# Redesigning a nanobody against PTS transporter subunit EIIB

The target is PTS transporter subunit EIIB from Gammaproteobacteria.

Target: MNVHEAEKWLSALGGRANVLQLDAVAMTRLRVELGDGSVLSESQLTALGCQGVSQLESGVWHLLIGDKASGLGEALE

Starting nanobody, with residues numbered sequentially along the chain: QVQLVESGGGLVQAGGSLRLSCAASGSTIRGKRAGWYRQAPGKQRELVAAINSWGDIYYADSVKGRFTLSRDNAKNTVYLQMNSLKPEDTAVYYCNVYESGSYWGQGTQVTVSS

Backbone model:
């Protein structure tokens, strides 16, 4: 995954400072904690390849993105 | 296991300042998500400020410009400098660190009198 694609993901999540924590989990998902979760757009996430969104608790979501999850986590380090 | 000990809370008049400290042990906090939440009586716990793994800091709108989050990796400690305090800031303040799960301190009371 290149820097340009990783930047699109950060923008969809409300910018780097809005992403409090990001982990690749279960090989296929990102766990994200956001400062402001109201920025999430289903259409924007779908355009990036997100296949589903589950809210686990206040401020924390799983994004189903398939086998890209670990590559995105590494690119954003 | 990460253990977190908060200190620096107390009673202060409106307009005053306090500095909260959260000393961590059992693991380093360097490069980890760390921050402060608060809970007032009868309200849900809310995020106050957090530093992410990249070093960016998020502040809730209600505290922007008044509170400053910082981290001292050598002391394994997170600080919250609270200036221009208001009665609405009265709450128990909790330190929180994420490392494969959330770790919480016991909380420190901040009371701001008018």

Both the structures and the outcomes below are computed by a structure prediction model, not measured, and may not reflect real binding.

## N52M

Should N52M go into the affinity-maturation round? No; it is predicted to undermine binding badly, so the parent sequence stays as it is. Asn52 sits in CDR2, where its side chain hydrogen-bonds to the backbone of the target's Arg16 and Val19 and packs against the target's Leu20. The model can't place Met52 reliably, so there are no new contacts to read. A likely reason is that methionine has no amide with which to replace those hydrogen bonds.

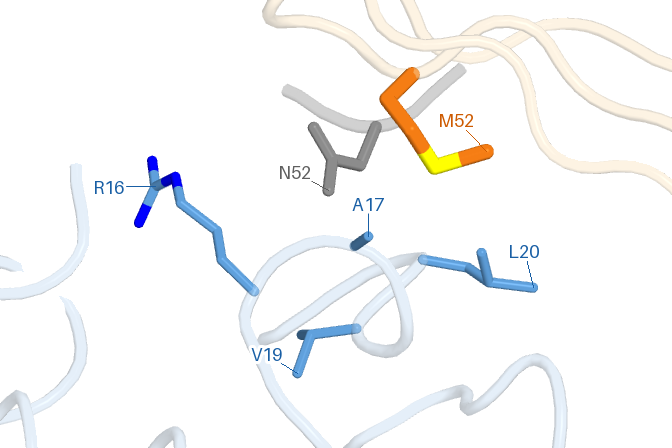
Close-up of N52M near target residues Arg16, Ala17, Val19 and Leu20, with the old side chain in gray, the new one in orange and the target in blue. In every panel, a dashed line is a polar contact in that particular model; only those that persist from model to model count as bonds in the text.

## D56Q

Is the D56Q mutant a better binder than the parent sequence? Yes, it's the better binder by prediction, and it becomes the new parent. Asp56, also in CDR2, forms a salt bridge with the target's Arg16 and touches Ala17. Gln56 gives up the charge pair but still packs on both residues, and its side chain adds a hydrogen bond to the backbone of Ala17. Nearby, the binder's Tyr37 now packs on the target's Glu33, and the backbone of its Arg45 hydrogen-bonds to the target's Ser58. Perhaps a neutral, polar amide suits this spot better than a charge.

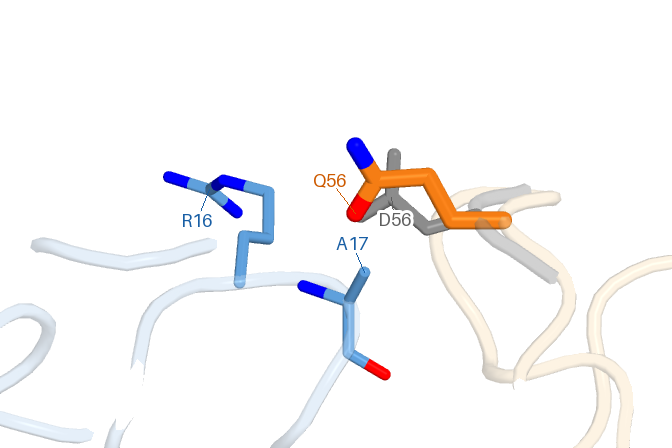
Close-up of D56Q beside target residues Arg16 and Ala17.

## R33K

R33K would impair recognition of the target. True? Not true; recognition is predicted to improve, and Lys33 is carried forward. Arg33 in CDR1 packs on the target's Leu20 and Gln21 and forms a salt bridge with Glu33. Lys33 keeps the salt bridge and the Leu20 contact but loses Gln21. Elsewhere, the binder's Tyr37 no longer packs on Glu33, and its Arg45 loses a salt bridge with the target's Glu57 and the backbone hydrogen bond to Ser58. A shorter list of contacts doesn't explain a gain, so the reason stays open.

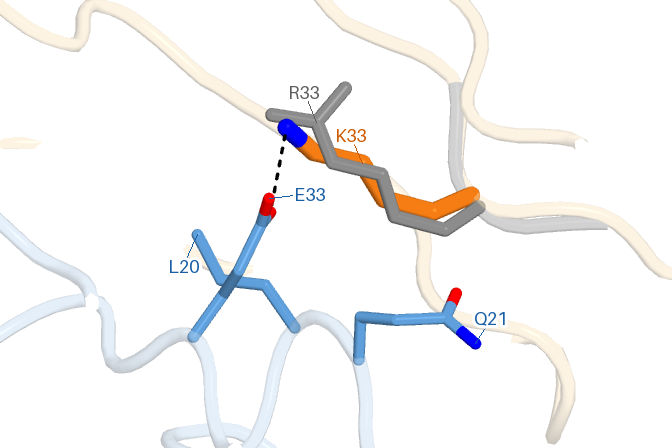
Close-up of R33K facing target residues Leu20, Gln21 and Glu33.

## S53K

Can the S53K mutant out-bind the parent sequence? No, it's predicted to tie, and the parent stays. Ser53 in CDR2 makes only slight contact with the target's Leu20. Lys53 reaches a new partner, forming a salt bridge with the target's Glu77. One possible reason this brings no net gain is that holding a long, flexible side chain in place has a cost that offsets the attraction.

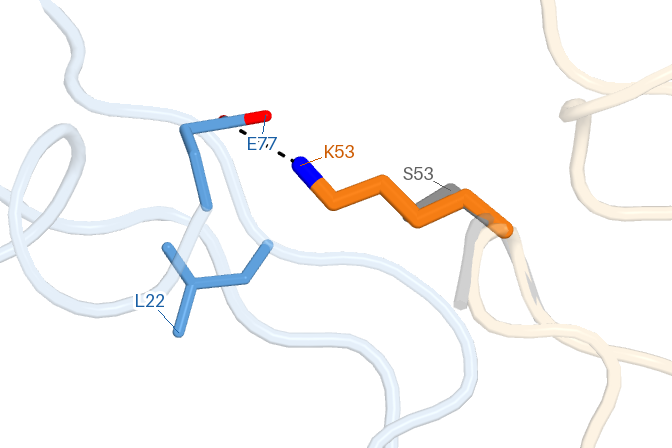
Close-up of S53K with target residues Leu22 and Glu77.

## N52W

What would you expect if N52W were applied to the parent sequence? Expect much weaker binding, according to the model; the parent is kept. Asn52 still holds the backbone of the target's Arg16 and Val19 through its side chain and rests on Leu20. Trp52 has no dependable predicted position. Tryptophan is far bulkier than asparagine and lacks its amide, so it probably can't take over the same role.

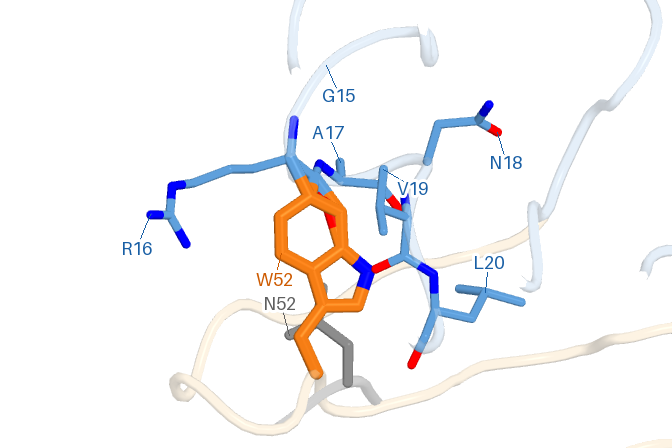
Close-up of N52W among target residues Gly15, Arg16, Ala17, Asn18, Val19 and Leu20.

## Y98Q

Does Y98Q leave the binding affinity intact? Yes, predicted affinity is about the same, and the parent sequence doesn't change. Tyr98 in CDR3 packs on the target's Gln21, Asp23 and Arg31, while Gln98 keeps only the Gln21 contact. The lost contacts would suggest a penalty, but none is predicted, and the remaining contacts don't show why.

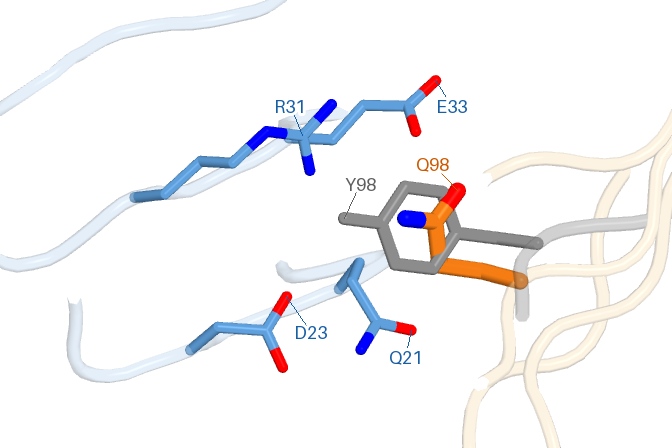
Close-up of Y98Q near target residues Gln21, Asp23, Arg31 and Glu33.

## Y58F/Y98W

Should Y58F/Y98W go into the affinity-maturation round? Yes; the pair is predicted to boost binding, and both substitutions join the parent. In CDR2, Tyr58 packs on the target's Leu20 and Gly35; Phe58 keeps both and adds Asn18 and Asp36. In CDR3, Trp98 packs on Gln21 and Arg31 and hydrogen-bonds to Asp23, which Tyr98 only packed against. The binder's framework Leu47 also gains contact with Gly35. Wider aromatic contact may be helping, but the two substitutions arrive together, so their shares can't be separated.

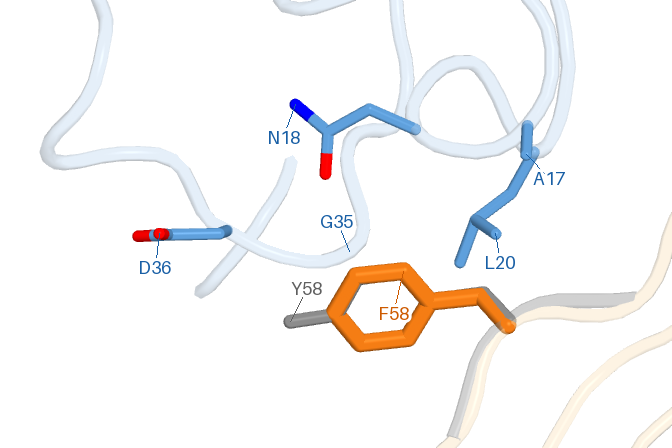
Close-up of Y58F beside target residues Ala17, Asn18, Leu20, Gly35 and Asp36.

## F58W

Is the F58W mutant a better binder than the parent sequence? No, they're predicted to be on par, and Phe58 stays. Trp58 still packs on the target's Leu20 and Gly35 and gains a hydrogen bond to Asn18, but it gives up Asp36. The binder's Leu47 also loses its contacts with Leu20 and Gly35. The gain and the losses may roughly cancel.

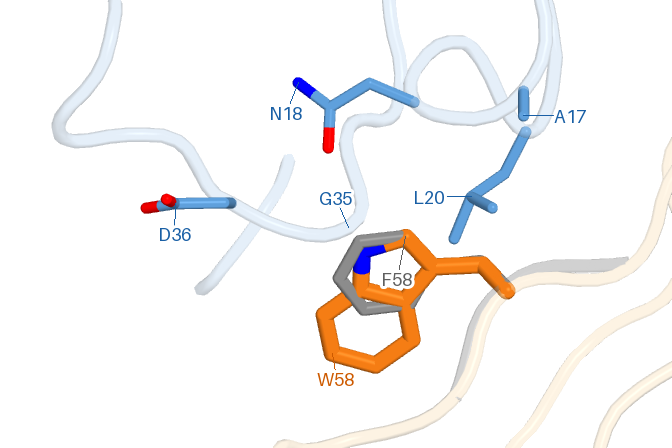
Close-up of F58W beside target residues Ala17, Asn18, Leu20, Gly35 and Asp36.

## K33R/Q56D

K33R/Q56D would impair recognition of the target. True? True, recognition is predicted to be impaired, and the parent is retained. This mutant restores the starting residues at both positions. Arg33 packs on the target's Leu20 and Gln21 and pairs with Glu33, just as Lys33 does. Asp56 regains its salt bridge with Arg16 but loses the side-chain hydrogen bond to the backbone of Ala17. Some contacts even appear elsewhere: the binder's Tyr37 on Glu33, its Arg45 backbone to Ser58, and its Trp98 on Asp23. The pair alone doesn't show which substitution does the harm.

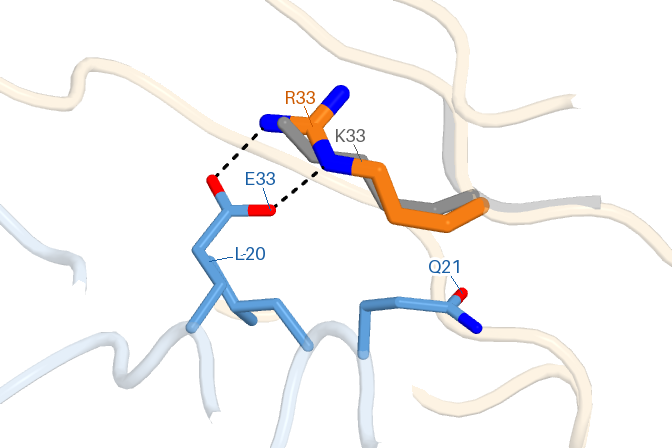
Close-up of K33R, one of the two substitutions, facing target residues Leu20, Gln21 and Glu33.

## N52I

Can the N52I mutant out-bind the parent sequence? No, it's predicted to fall far short, and Asn52 remains. Once more the side-chain hydrogen bonds to the backbone of the target's Arg16 and Val19 are at stake, and Ile52 can't be placed with confidence. Its side chain is pure hydrocarbon, so it can't form those bonds.

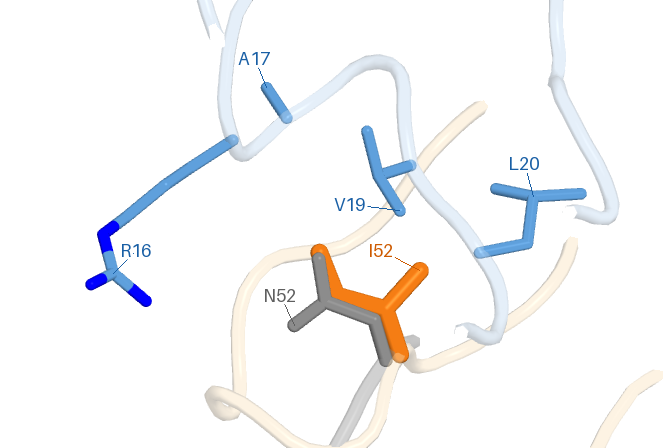
Close-up of N52I near target residues Arg16, Ala17, Val19 and Leu20.

## F58P

What would you expect if F58P were applied to the parent sequence? Expect far weaker binding, by the model's reckoning; the parent stands. Phe58 packs on the target's Asn18, Leu20, Gly35 and Asp36. Pro58 keeps Leu20 and touches Ala17, but loses the other three. The binder's Leu47 also loses Gly35, and its Ala50 loses Leu20. Proline is smaller, has no aromatic ring and stiffens the backbone, any of which could contribute.

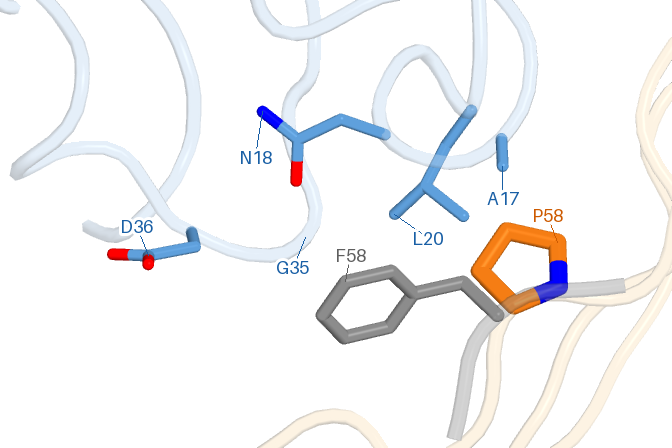
Close-up of F58P beside target residues Ala17, Asn18, Leu20, Gly35 and Asp36.

## N52F

Does N52F leave the binding affinity intact? No, predicted affinity drops sharply, and the parent is unchanged. Phe52 brings an aromatic ring to the place where Asn52 hydrogen-bonds to the target's backbone, and the model settles on no trustworthy position for it. A ring with no polar group can't make up for the lost hydrogen bonds, which is the likely problem.

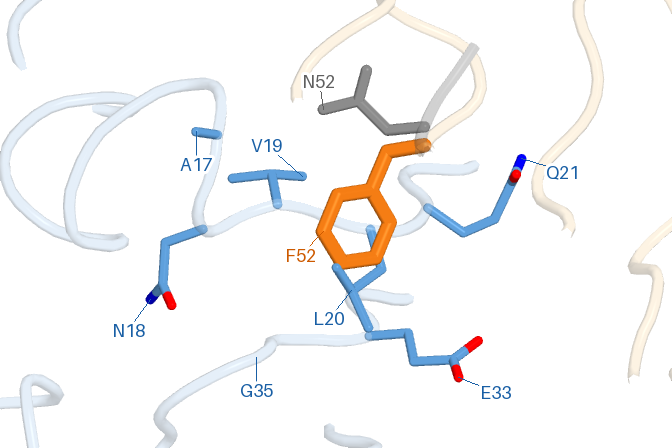
Close-up of N52F, laid onto the earlier design's pose, with target residues Ala17, Asn18, Val19, Leu20, Gln21, Glu33 and Gly35.

## K33R

Should K33R go into the affinity-maturation round? No; on its own it is predicted to undermine binding, so Lys33 stays. Arg33 keeps the packing on the target's Leu20 and Gln21 and the salt bridge with Glu33. The same extra contacts from Tyr37, Arg45 and Trp98 appear as in K33R/Q56D. The contacts therefore don't explain the loss, but this mutant does show that K33R alone is enough to cause one.

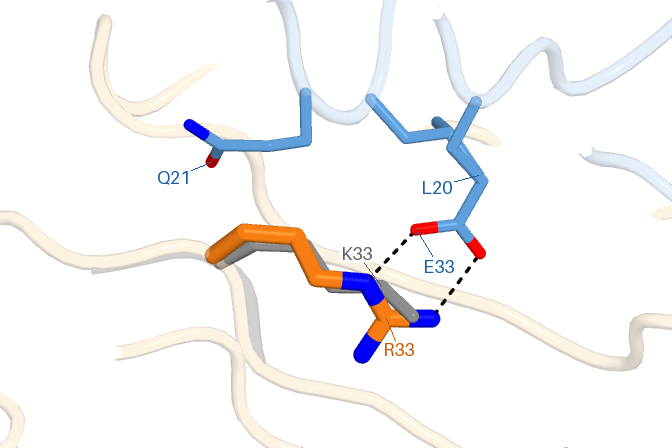
Close-up of K33R facing target residues Leu20, Gln21 and Glu33.

## N52L/W98Y

Is the N52L/W98Y mutant a better binder than the parent sequence? No, it's predicted to be a much poorer one, and neither substitution is kept. Neither Leu52 nor Tyr98 gets a reliable position. Leucine can't replace the hydrogen bonds Asn52 makes to the backbone of the target's Arg16 and Val19, which may account for much of the loss. The part played by W98Y can't be isolated.

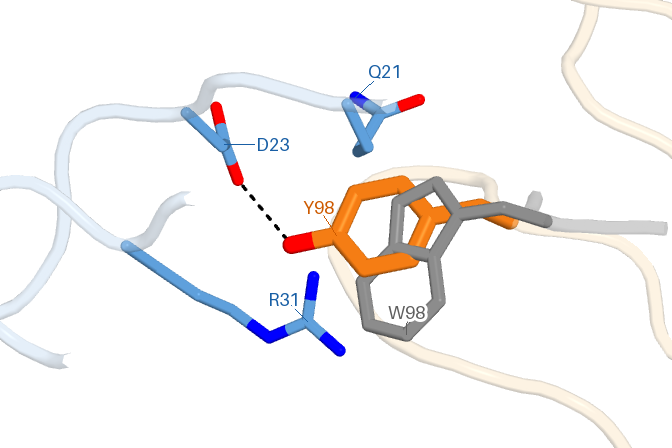
Close-up of W98Y, one of the two substitutions, with target residues Gln21, Asp23 and Arg31.

## F58A

F58A would impair recognition of the target. True? True, recognition is predicted to be impaired, and Phe58 is retained. Ala58 only grazes the target's Ala17 and Leu20, leaving Asn18, Gly35 and Asp36 without their partner. The binder's Leu47 loses Gly35, although its Trp98 gains contact with Asp23. Alanine is probably just too small to fill the space.

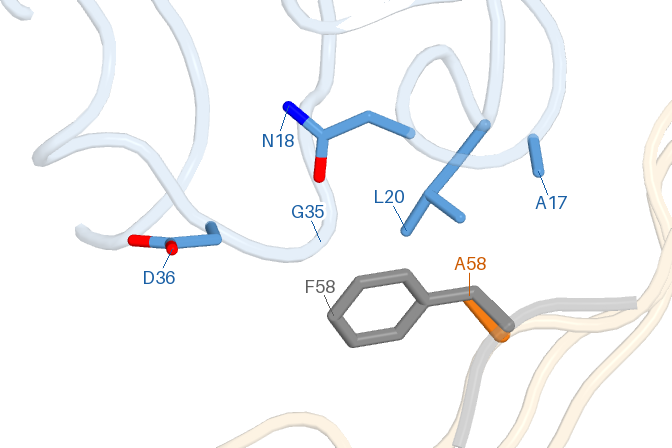
Close-up of F58A beside target residues Ala17, Asn18, Leu20, Gly35 and Asp36.

## W54H/F58L

Can the W54H/F58L mutant out-bind the parent sequence? No, it's predicted to fall far short, and the parent remains. Trp54 in CDR2 packs on the target's Arg16, Val19 and Leu76, and its side chain hydrogen-bonds to the backbone of Leu76. Neither His54 nor Leu58 has a believable predicted position. Both substitutions shrink a large aromatic side chain, which may be the trouble, but their effects can't be told apart.

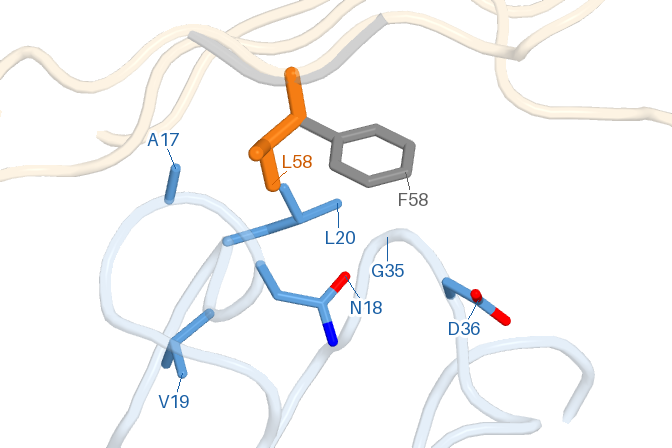
Close-up of F58L, one of the two substitutions, laid onto the earlier design's pose with target residues Ala17, Asn18, Val19, Leu20, Gly35 and Asp36.

## W54Y

What would you expect if W54Y were applied to the parent sequence? Expect weaker binding, the model suggests, so Trp54 stays. Tyr54 is well connected: it packs on the target's Arg16 and Glu77, hydrogen-bonds to Arg16, and reaches the backbone of Leu76 and Glu77. What it loses is packing on Val19 and Leu76. Tyrosine's smaller ring probably covers these greasy residues less well, and the added polar contacts don't seem to compensate.

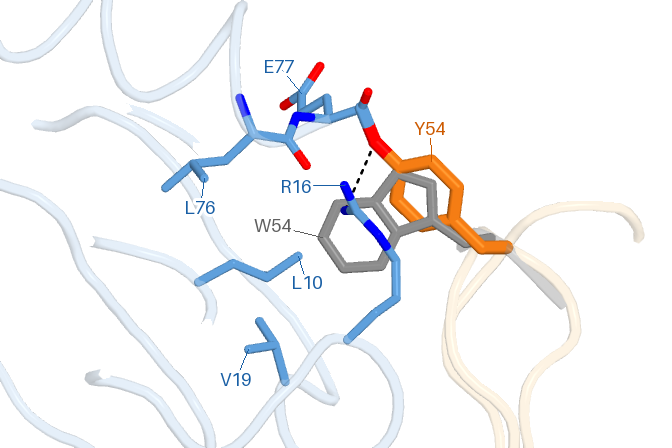
Close-up of W54Y with target residues Leu10, Arg16, Val19, Leu76 and Glu77.

## The best design

The best design overall is the Y58F/Y98W mutant, which also carries D56Q and R33K. It is predicted to bind far better than the starting nanobody.

Final nanobody: QVQLVESGGGLVQAGGSLRLSCAASGSTIRGKKAGWYRQAPGKQRELVAAINSWGQIFYADSVKGRFTLSRDNAKNTVYLQMNSLKPEDTAVYYCNVWESGSYWGQGTQVTVSS

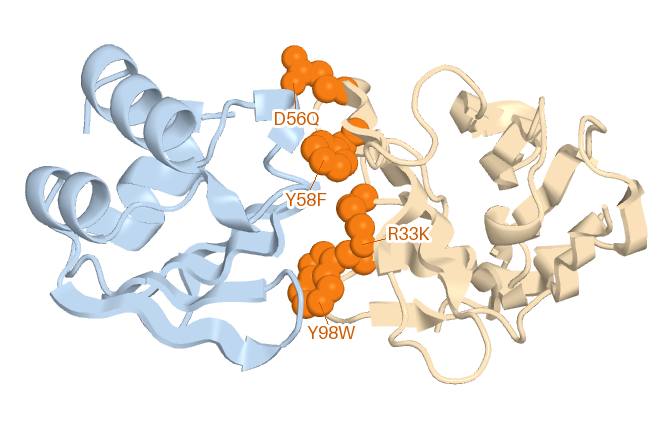
The whole final complex, with the target in pale blue, the binder in pale orange and the changed side chains as orange spheres.

## What this target wants from a binder

The predictions favor a CDR2 that combines one precise polar contact with broad aromatic ones. Position 52 is the strictest: keep asparagine, whose side chain holds the backbone of the target's Arg16 and Val19. Methionine, tryptophan, isoleucine and phenylalanine are all predicted to be far worse there, and so is leucine, though it was tried only alongside W98Y.

Position 54 favors tryptophan, packed on Arg16, Val19 and Leu76; tyrosine is weaker, and histidine was tried only in a failing pair. Position 58 wants a large aromatic side chain near Leu20 and Gly35. Phenylalanine and tryptophan are predicted to tie, while alanine and especially proline should be avoided.

Around the edge, charge alone is a poor guide. At position 33, lysine is favored over arginine, though both pair with the target's Glu33. At position 56, glutamine beat aspartate despite losing a salt bridge, although the reverse change was tried only together with K33R. At position 53, a new salt bridge to Glu77 brought no predicted gain.

Position 98 is less clear. Glutamine matched tyrosine, and tryptophan came in with Y58F, so its own benefit is unproven. The framework contacts from Tyr37, Leu47 and Ala50 were never varied, so how much they matter remains open.